The target is the UPF0125 protein CRV09_01435 from Erwiniaceae, or possibly one domain of it. Its binding site combines an exposed strand edge with a neighbouring helix and loops, and a 94-residue minibinder lays two helices across them.

Target sequence: MYDSNISVELVYAFPRKCYHFYIALNNNYTTVKQLIEKSGILQLHKEINLCSNKVGIHGKLVELETLVKEGDRIEIYRSLFLSPMELRRQRIKNFAKRK

Starting binder: SRAARLAVEQQMEDTAAASSRRTRRLAKKIKKAKRAAKKGGGAGRRLLKRLMRQLKRVNNRYYRRLEKLSKRLDRAEVEELLEEAAGGGDDHHH

A model of the two together, with the target as the first chain:
């Protein structure tokens, strides 16, 4: 197989901001997990935990072992394990931003 | 200190925003170059290789910058906790 230089989009939607990164990969056998680890997003957002955050491609949930393809949009969703107190704090922050 | 932590957080956000803009611009050029290379043009293939190398360099630069800033953030968070343990942080609320 030829060396396949592919590029993919990584998106993380936080309540107040959404980041779109385009990441170059040297091959076509990179997993979703490896992509996220290469991206620097885990350093940027320490609250992201791949054991608890779900990920998707084009809006459909996938396993971390799923291989990425050219042009895929990998999406990291918010953690399902926010405490009730954190959820209330999120709602208060969102309400305070309303203008 | 709290001020130090907030400053590092702002630098990380600025770095992420700059990375997002730069990689998005490169992605547009790469998409165009891929179409040219698919039509069999040698010049298109050379341009594509150059743009992909540039994107890889940008990705690596931002990864290293974020990694460095993350370590600084960790130190600032520890300093803030030590200030709170010494009782200095209790008086900053409104």
């Amino acid at each position: 197989m030829y060396d396949s230089n592919i590029s993919v989009e990584l998106v993380y939607a936080f309540p107040r901001k959404c980041y779109h990164f385009y990441i170059a990969l040297n091959n076509n056998y990179t997993t979703v997990k490896q992509l996220i680890e290469k991206s620097g997003i885990l350093q940027l957002h320490k609250e992201i935990n791949l054991c608890s955050n779900k990920v998707g491609i084009h809006g459909k949930l996938v396993e971390l072992e799923t291989l990425v393809k050219e042009g895929d949009r990998i999406e990291i969703y918010r953690s399902l394990f926010l405490s009730p107190m954190e959820l209330r704090r999120q709602r208060i922050k969102n309400f305070a931003k309303r203008k | 200190s709290r001020a130090a932590r907030l400053a590092v957080e702002q630098q990380m956000e600025d770095t992420a925003a700059a990375s997002s803009r730069r990689t998005r611009r490169l992605a547009k050029k790469i998409k165009k170059a891929k179409r040219a290379a698919k039509k069999g043009g040698g010049a298109g293939r050379r341009l594509l290789k150059r743009l992909m190398r540039q994107l890889k360099r940008v990705n690596n630069r931002y990864y290293r910058r974020l990694e460095k800033l993350s370590k600084r953030l960790d130190r600032a968070e520890v300093e803030e906790l030590l200030e709170e343990a010494a009782g200095g942080g209790d008086d900053h609320h409104h």

All structures and binding outcomes here are computed rather than measured. Each mutant makes substitutions in the incumbent, the best binder so far.

Problem: Binder M12 touches target L44, S19 grazes target F21, T23 hydrogen-bonds to target Y22's backbone, and K56 contacts target A24 and N26. Should M12Y+S19I+T23V+K56T be considered a downgrade?

Solution: Yes, a large predicted downgrade. No reliable bound arrangement emerges, and the blame cannot be divided among the substitutions.

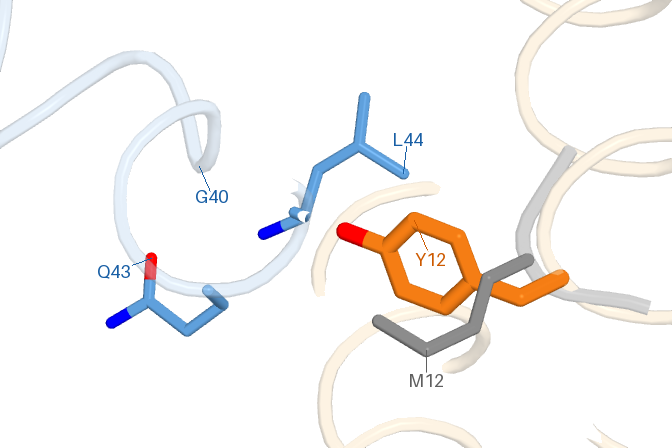
M12Y beside target G40, Q43 and L44, with the old side chain gray, the new one orange and target residues blue. Here and below, any dashes link polar atoms that lie close in one sampled model; the text counts only contacts that most of the models share.

Problem: L66, in the binder's second helix, rests against target G40 and L44. Will L66P let the binder engage more strongly?

Solution: No, less strongly, by prediction. Proline touches target Q43 and L44, while binder A16 loses target F21 and contacts appear near the target's C-terminus. Lacking a backbone amide hydrogen, proline probably distorts the helix.

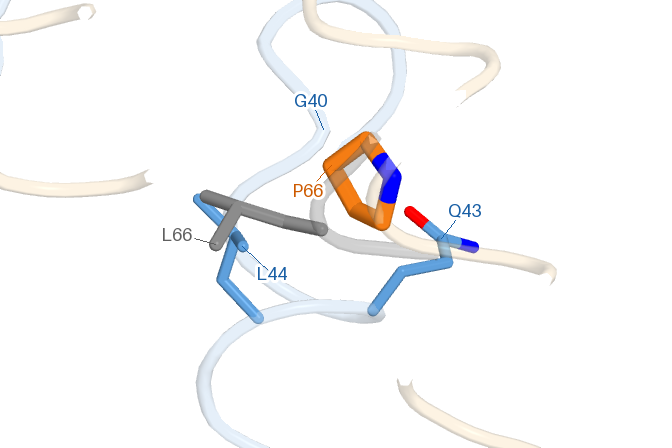
L66P with target G40, Q43 and L44.

Problem: L66M gives that same position, facing target G40 and L44, an unbranched side chain. Is this a stronger binder or a weaker one?

Solution: Neither; predicted binding is about equivalent, and the incumbent stays. Methionine keeps target L44 but not G40. Binder Y62 gains a hydrogen bond to target S39's backbone, while binder A16 loses target L44. Another helix-friendly hydrophobic residue apparently serves.

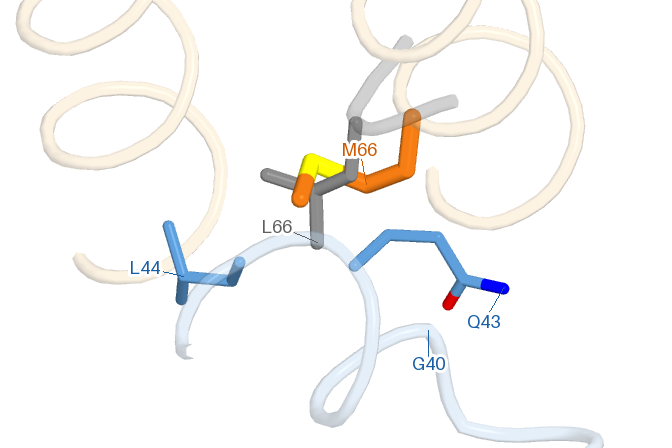
L66M with target G40, Q43 and L44.

Problem: T23, in the binder's first helix, lies against target Y22 and hydrogen-bonds to its backbone. Is it true that T23L leaves binding unaffected?

Solution: No, predicted binding drops sharply, with no dependable placement of the binder. Leucine has no hydroxyl, so it may cover a polar backbone group without offering it a partner.

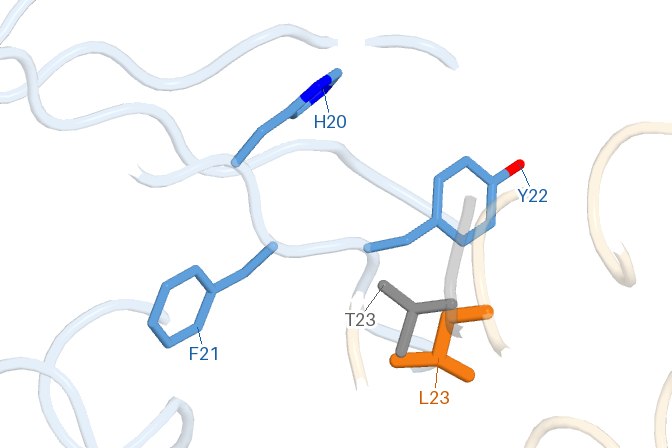
T23L with target H20, F21 and Y22.

Problem: L55, in the binder's second helix, nestles against target Y22 and A24. True or false: L55F boosts affinity.

Solution: False; computed affinity falls steeply, and the binder's position becomes uncertain. A rigid ring is probably too bulky for the space leucine fills.

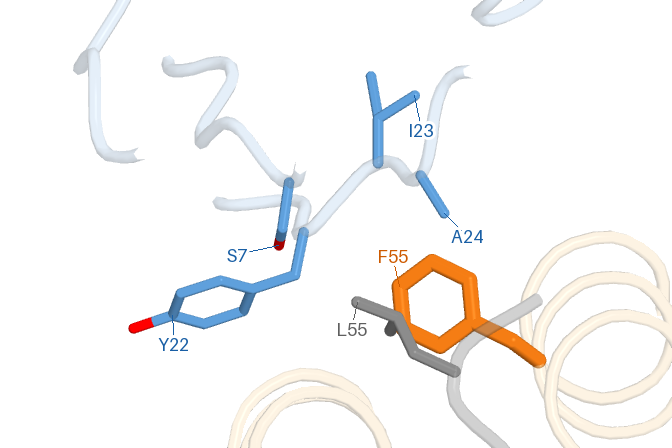
L55F with target S7, Y22, I23 and A24.

Problem: L55Y puts a hydroxyl-bearing ring where leucine meets target Y22 and A24. Does it damage the interface?

Solution: Yes, modelled binding suffers badly, again without a convincing complex. Both rings fail, which suggests a problem of shape that a hydroxyl cannot remedy.

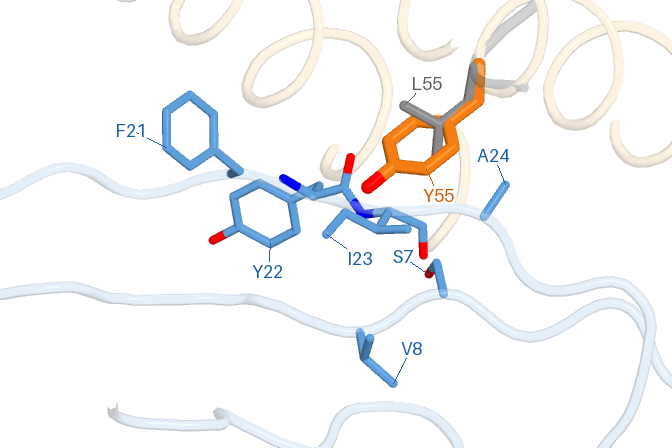
L55Y with target S7, V8 and F21 through A24.

Problem: A16, in the binder's first helix, sits among target Y19, F21 and L44. Should A16L count as a downgrade?

Solution: Yes, a predicted downgrade. Leucine touches the same residues, so the contacts do not explain it. Perhaps the larger side chain keeps the helix from settling close.

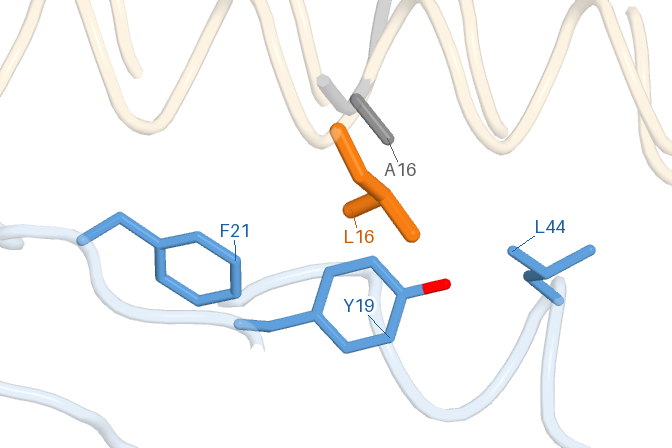
A16L with target Y19, F21 and L44.

Problem: S70, in the binder's second helix, touches target Q43. Will S70T let the binder engage more strongly?

Solution: Yes, more strongly in the prediction, and this mutant becomes the incumbent. Threonine still touches target Q43. Its extra methyl group may improve the fit, though no new contact accounts for the gain.

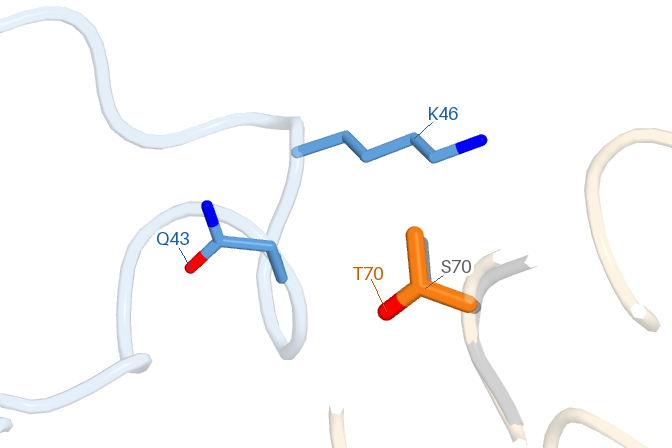
S70T with target Q43 and K46.

Problem: S20, in the binder's first helix, hydrogen-bonds to target H20's backbone and touches target F21. Which better describes S20M, stronger or weaker?

Solution: A much stronger predicted binder, and the new incumbent. Methionine gives up the hydrogen bond but lies across target Y19, H20 and F21, while binder R24 loses target Y22. Covering this aromatic stretch with a flexible hydrophobic chain likely outweighs both losses.

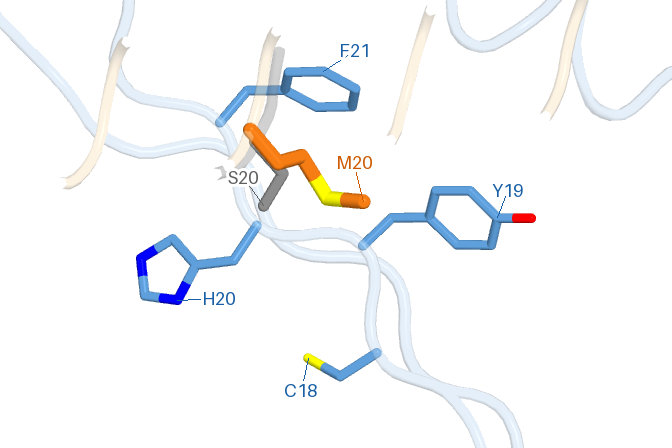
S20M with target C18, Y19, H20 and F21.

Problem: N59, in the binder's second helix, hydrogen-bonds to the backbone of target Y22 and A24. Is it true that N59R leaves binding unaffected?

Solution: No, computed binding drops greatly, and no trustworthy complex forms. Asparagine's short amide can both donate and accept hydrogen bonds along a strand edge. Arginine's side chain only donates, and is probably too long.

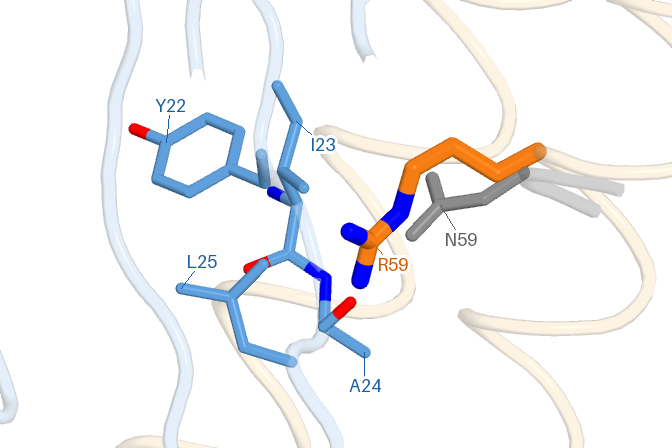
N59R with target Y22, I23, A24 and L25.

Problem: Binder E13 forms a salt bridge with target K17 and a hydrogen bond with target Y19. Binder T23, Y62 and L66 touch target Y22, F21 and G40, respectively. True or false: E13W+T23S+Y62V+L66T boosts affinity.

Solution: False; expected affinity goes far down. W13 touches target K17 and Y19 without either polar bond. S23 hydrogen-bonds to target Y22's backbone, V62 keeps target F21, and T66 meets target L44. Lost charge pairing and smaller side chains on the second helix may both contribute, but neither is isolated.

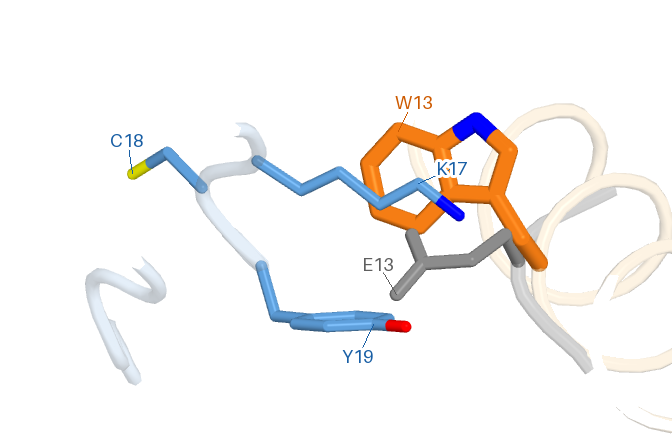
E13W with target K17, C18 and Y19.

Problem: Binder T23 and Y62 touch target Y22 and F21, respectively. Binder K56 hydrogen-bonds to target N5 and N26, and binder N59 to the target's strand backbone. Does T23F+K56F+N59V+Y62W damage the interface?

Solution: Yes, predicted binding suffers severely, leaving no credible docking. Added bulk and lost hydrogen-bonding groups are both plausible causes.

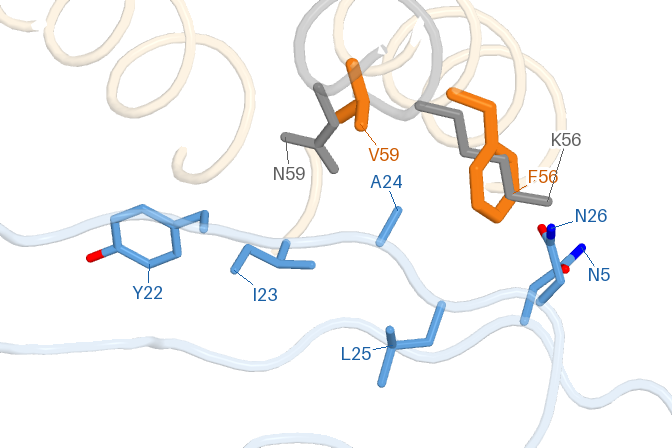
K56F and N59V with target N5 and Y22 through N26.

Problem: Binder K56 bonds to target N5 and N26, Y62 touches target F21, E67 has no steady partner, and T70 grazes target Q43. Should K56L+Y62L+E67K+T70S be considered a downgrade?

Solution: No, a predicted upgrade, and all four are carried forward, returning position 70 to serine. L56 meets target A24, L62 keeps target F21, and K67 reaches target Q43. S70 touches target Q43 and hydrogen-bonds to target K46. Binder R24, N59 and L66 also pick up target Y22, I23 and L44, respectively. The helices may sit more snugly, though no single substitution can claim the credit.

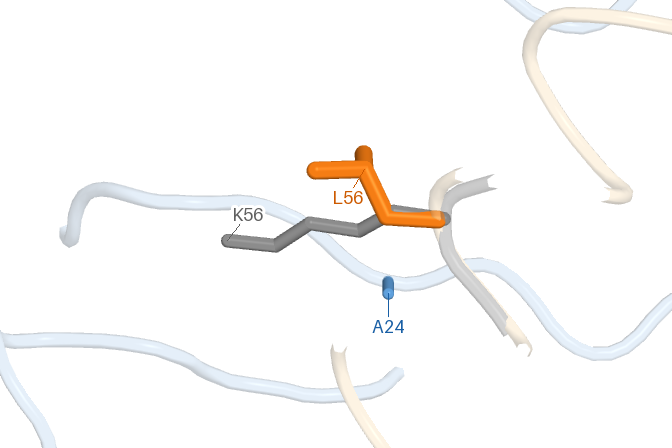
K56L with target A24.

Problem: Binder M20 covers target Y19 through F21, T23 and N59 bond to the target's strand backbone, and Y63 touches target K38. Will M20Q+T23Q+N59A+Y63E let the binder engage more strongly?

Solution: No, far less strongly, as modelled. Both glutamines retain their predecessors' partners and hydrogen-bond to the strand, and E63 still touches target K38. A59, however, loses the backbone bonds and only brushes target I23. That loss and a more polar position 20 are reasonable suspects.

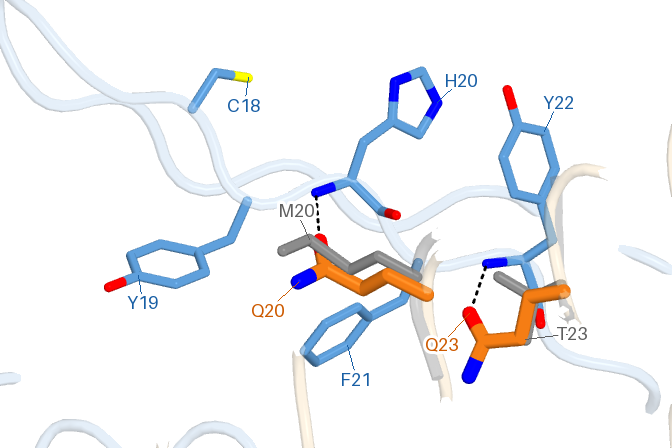
M20Q and T23Q with target C18 through Y22.

Problem: Binder L56 rests on target A24. Does restoring lysine, with L56K, give a stronger binder or a weaker one?

Solution: Neither; predicted binding is about the same, so the incumbent keeps leucine. Lysine touches target A24 and regains hydrogen bonds to target N5 and N26, which may merely replace bonds to water. The earlier four-substitution gain therefore probably arises among the other three positions.

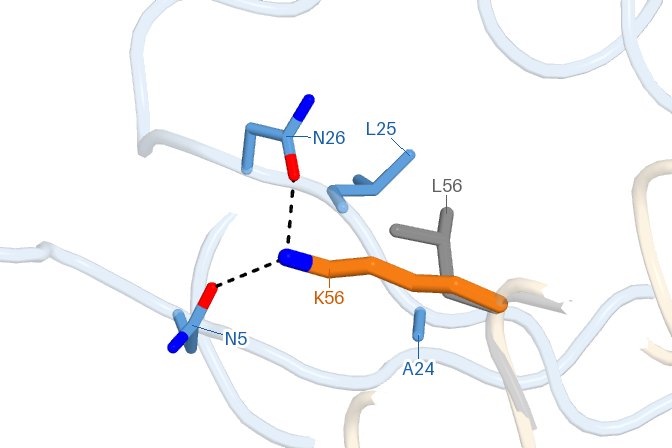
L56K with target N5, A24, L25 and N26.

Problem: Binder E9 and L48 have no steady target contacts, E13 bonds with target K17 and Y19, and A16 touches target L44. Is it true that E9Y+E13F+A16L+L48K leaves binding unaffected?

Solution: No, predicted binding drops heavily, even though Y9 reaches target L44 and K48 forms a salt bridge with target D3. F13 touches target K17 and Y19 without polar bonds, L16 meets target Y19 and F21, and binder L66 loses target L44. A16L, unfavorable alone in an earlier incumbent, may share the blame with the loss of glutamate at 13.

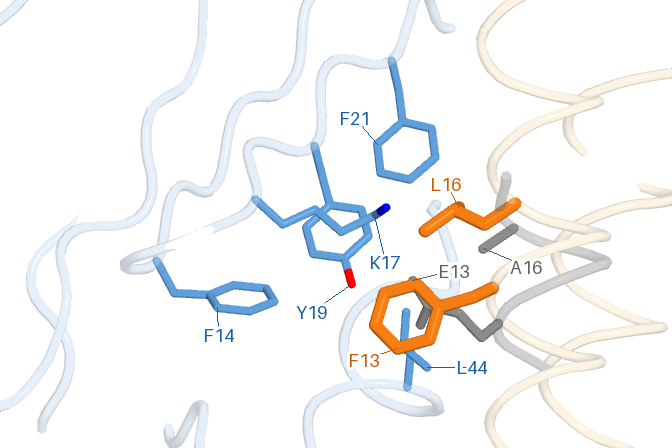
E13F and A16L with target F14, K17, Y19, F21 and L44.

The best design is the start plus S20M+K56L+Y62L+E67K. It is predicted to bind far better than the start, through a confidently modelled interface.

Final binder: SRAARLAVEQQMEDTAAASMRRTRRLAKKIKKAKRAAKKGGGAGRRLLKRLMRQLLRVNNRLYRRLKKLSKRLDRAEVEELLEEAAGGGDDHHH

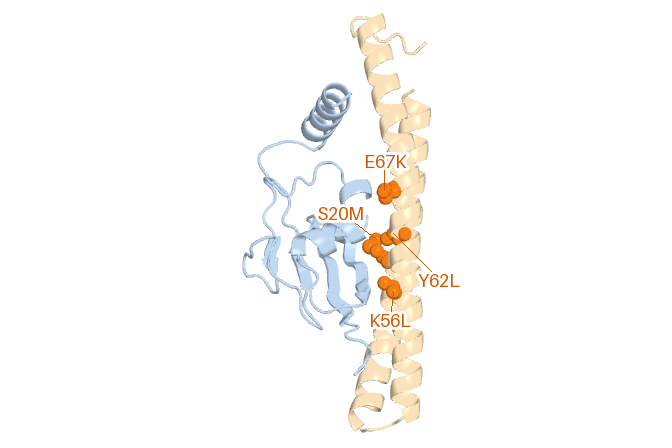
The final complex, with the target pale blue, the binder pale orange and side chains that differ from the start as orange spheres.

The predictions favor a binder that covers the target's aromatic strand while satisfying its exposed backbone. That means a flexible hydrophobic methionine at binder position 20, over target Y19 through F21, and short polar residues, T23 and N59, bonding to the backbone at target Y22 and, for N59, A24.

Around that centre, they favor a small residue at binder position 16, leucine at 55, and leucine or methionine at 66. Position 56 accepts leucine or lysine. Threonine helps at 70 as a lone substitution, although the best design has serine there alongside L62 and K67. Glutamate at 13, facing target K17, seems worth keeping, on evidence from combined substitutions only.

The changes to avoid in the binder, according to the predictions, are aromatic rings at 55, leucine at 16 or 23, arginine at 59 and proline at 66.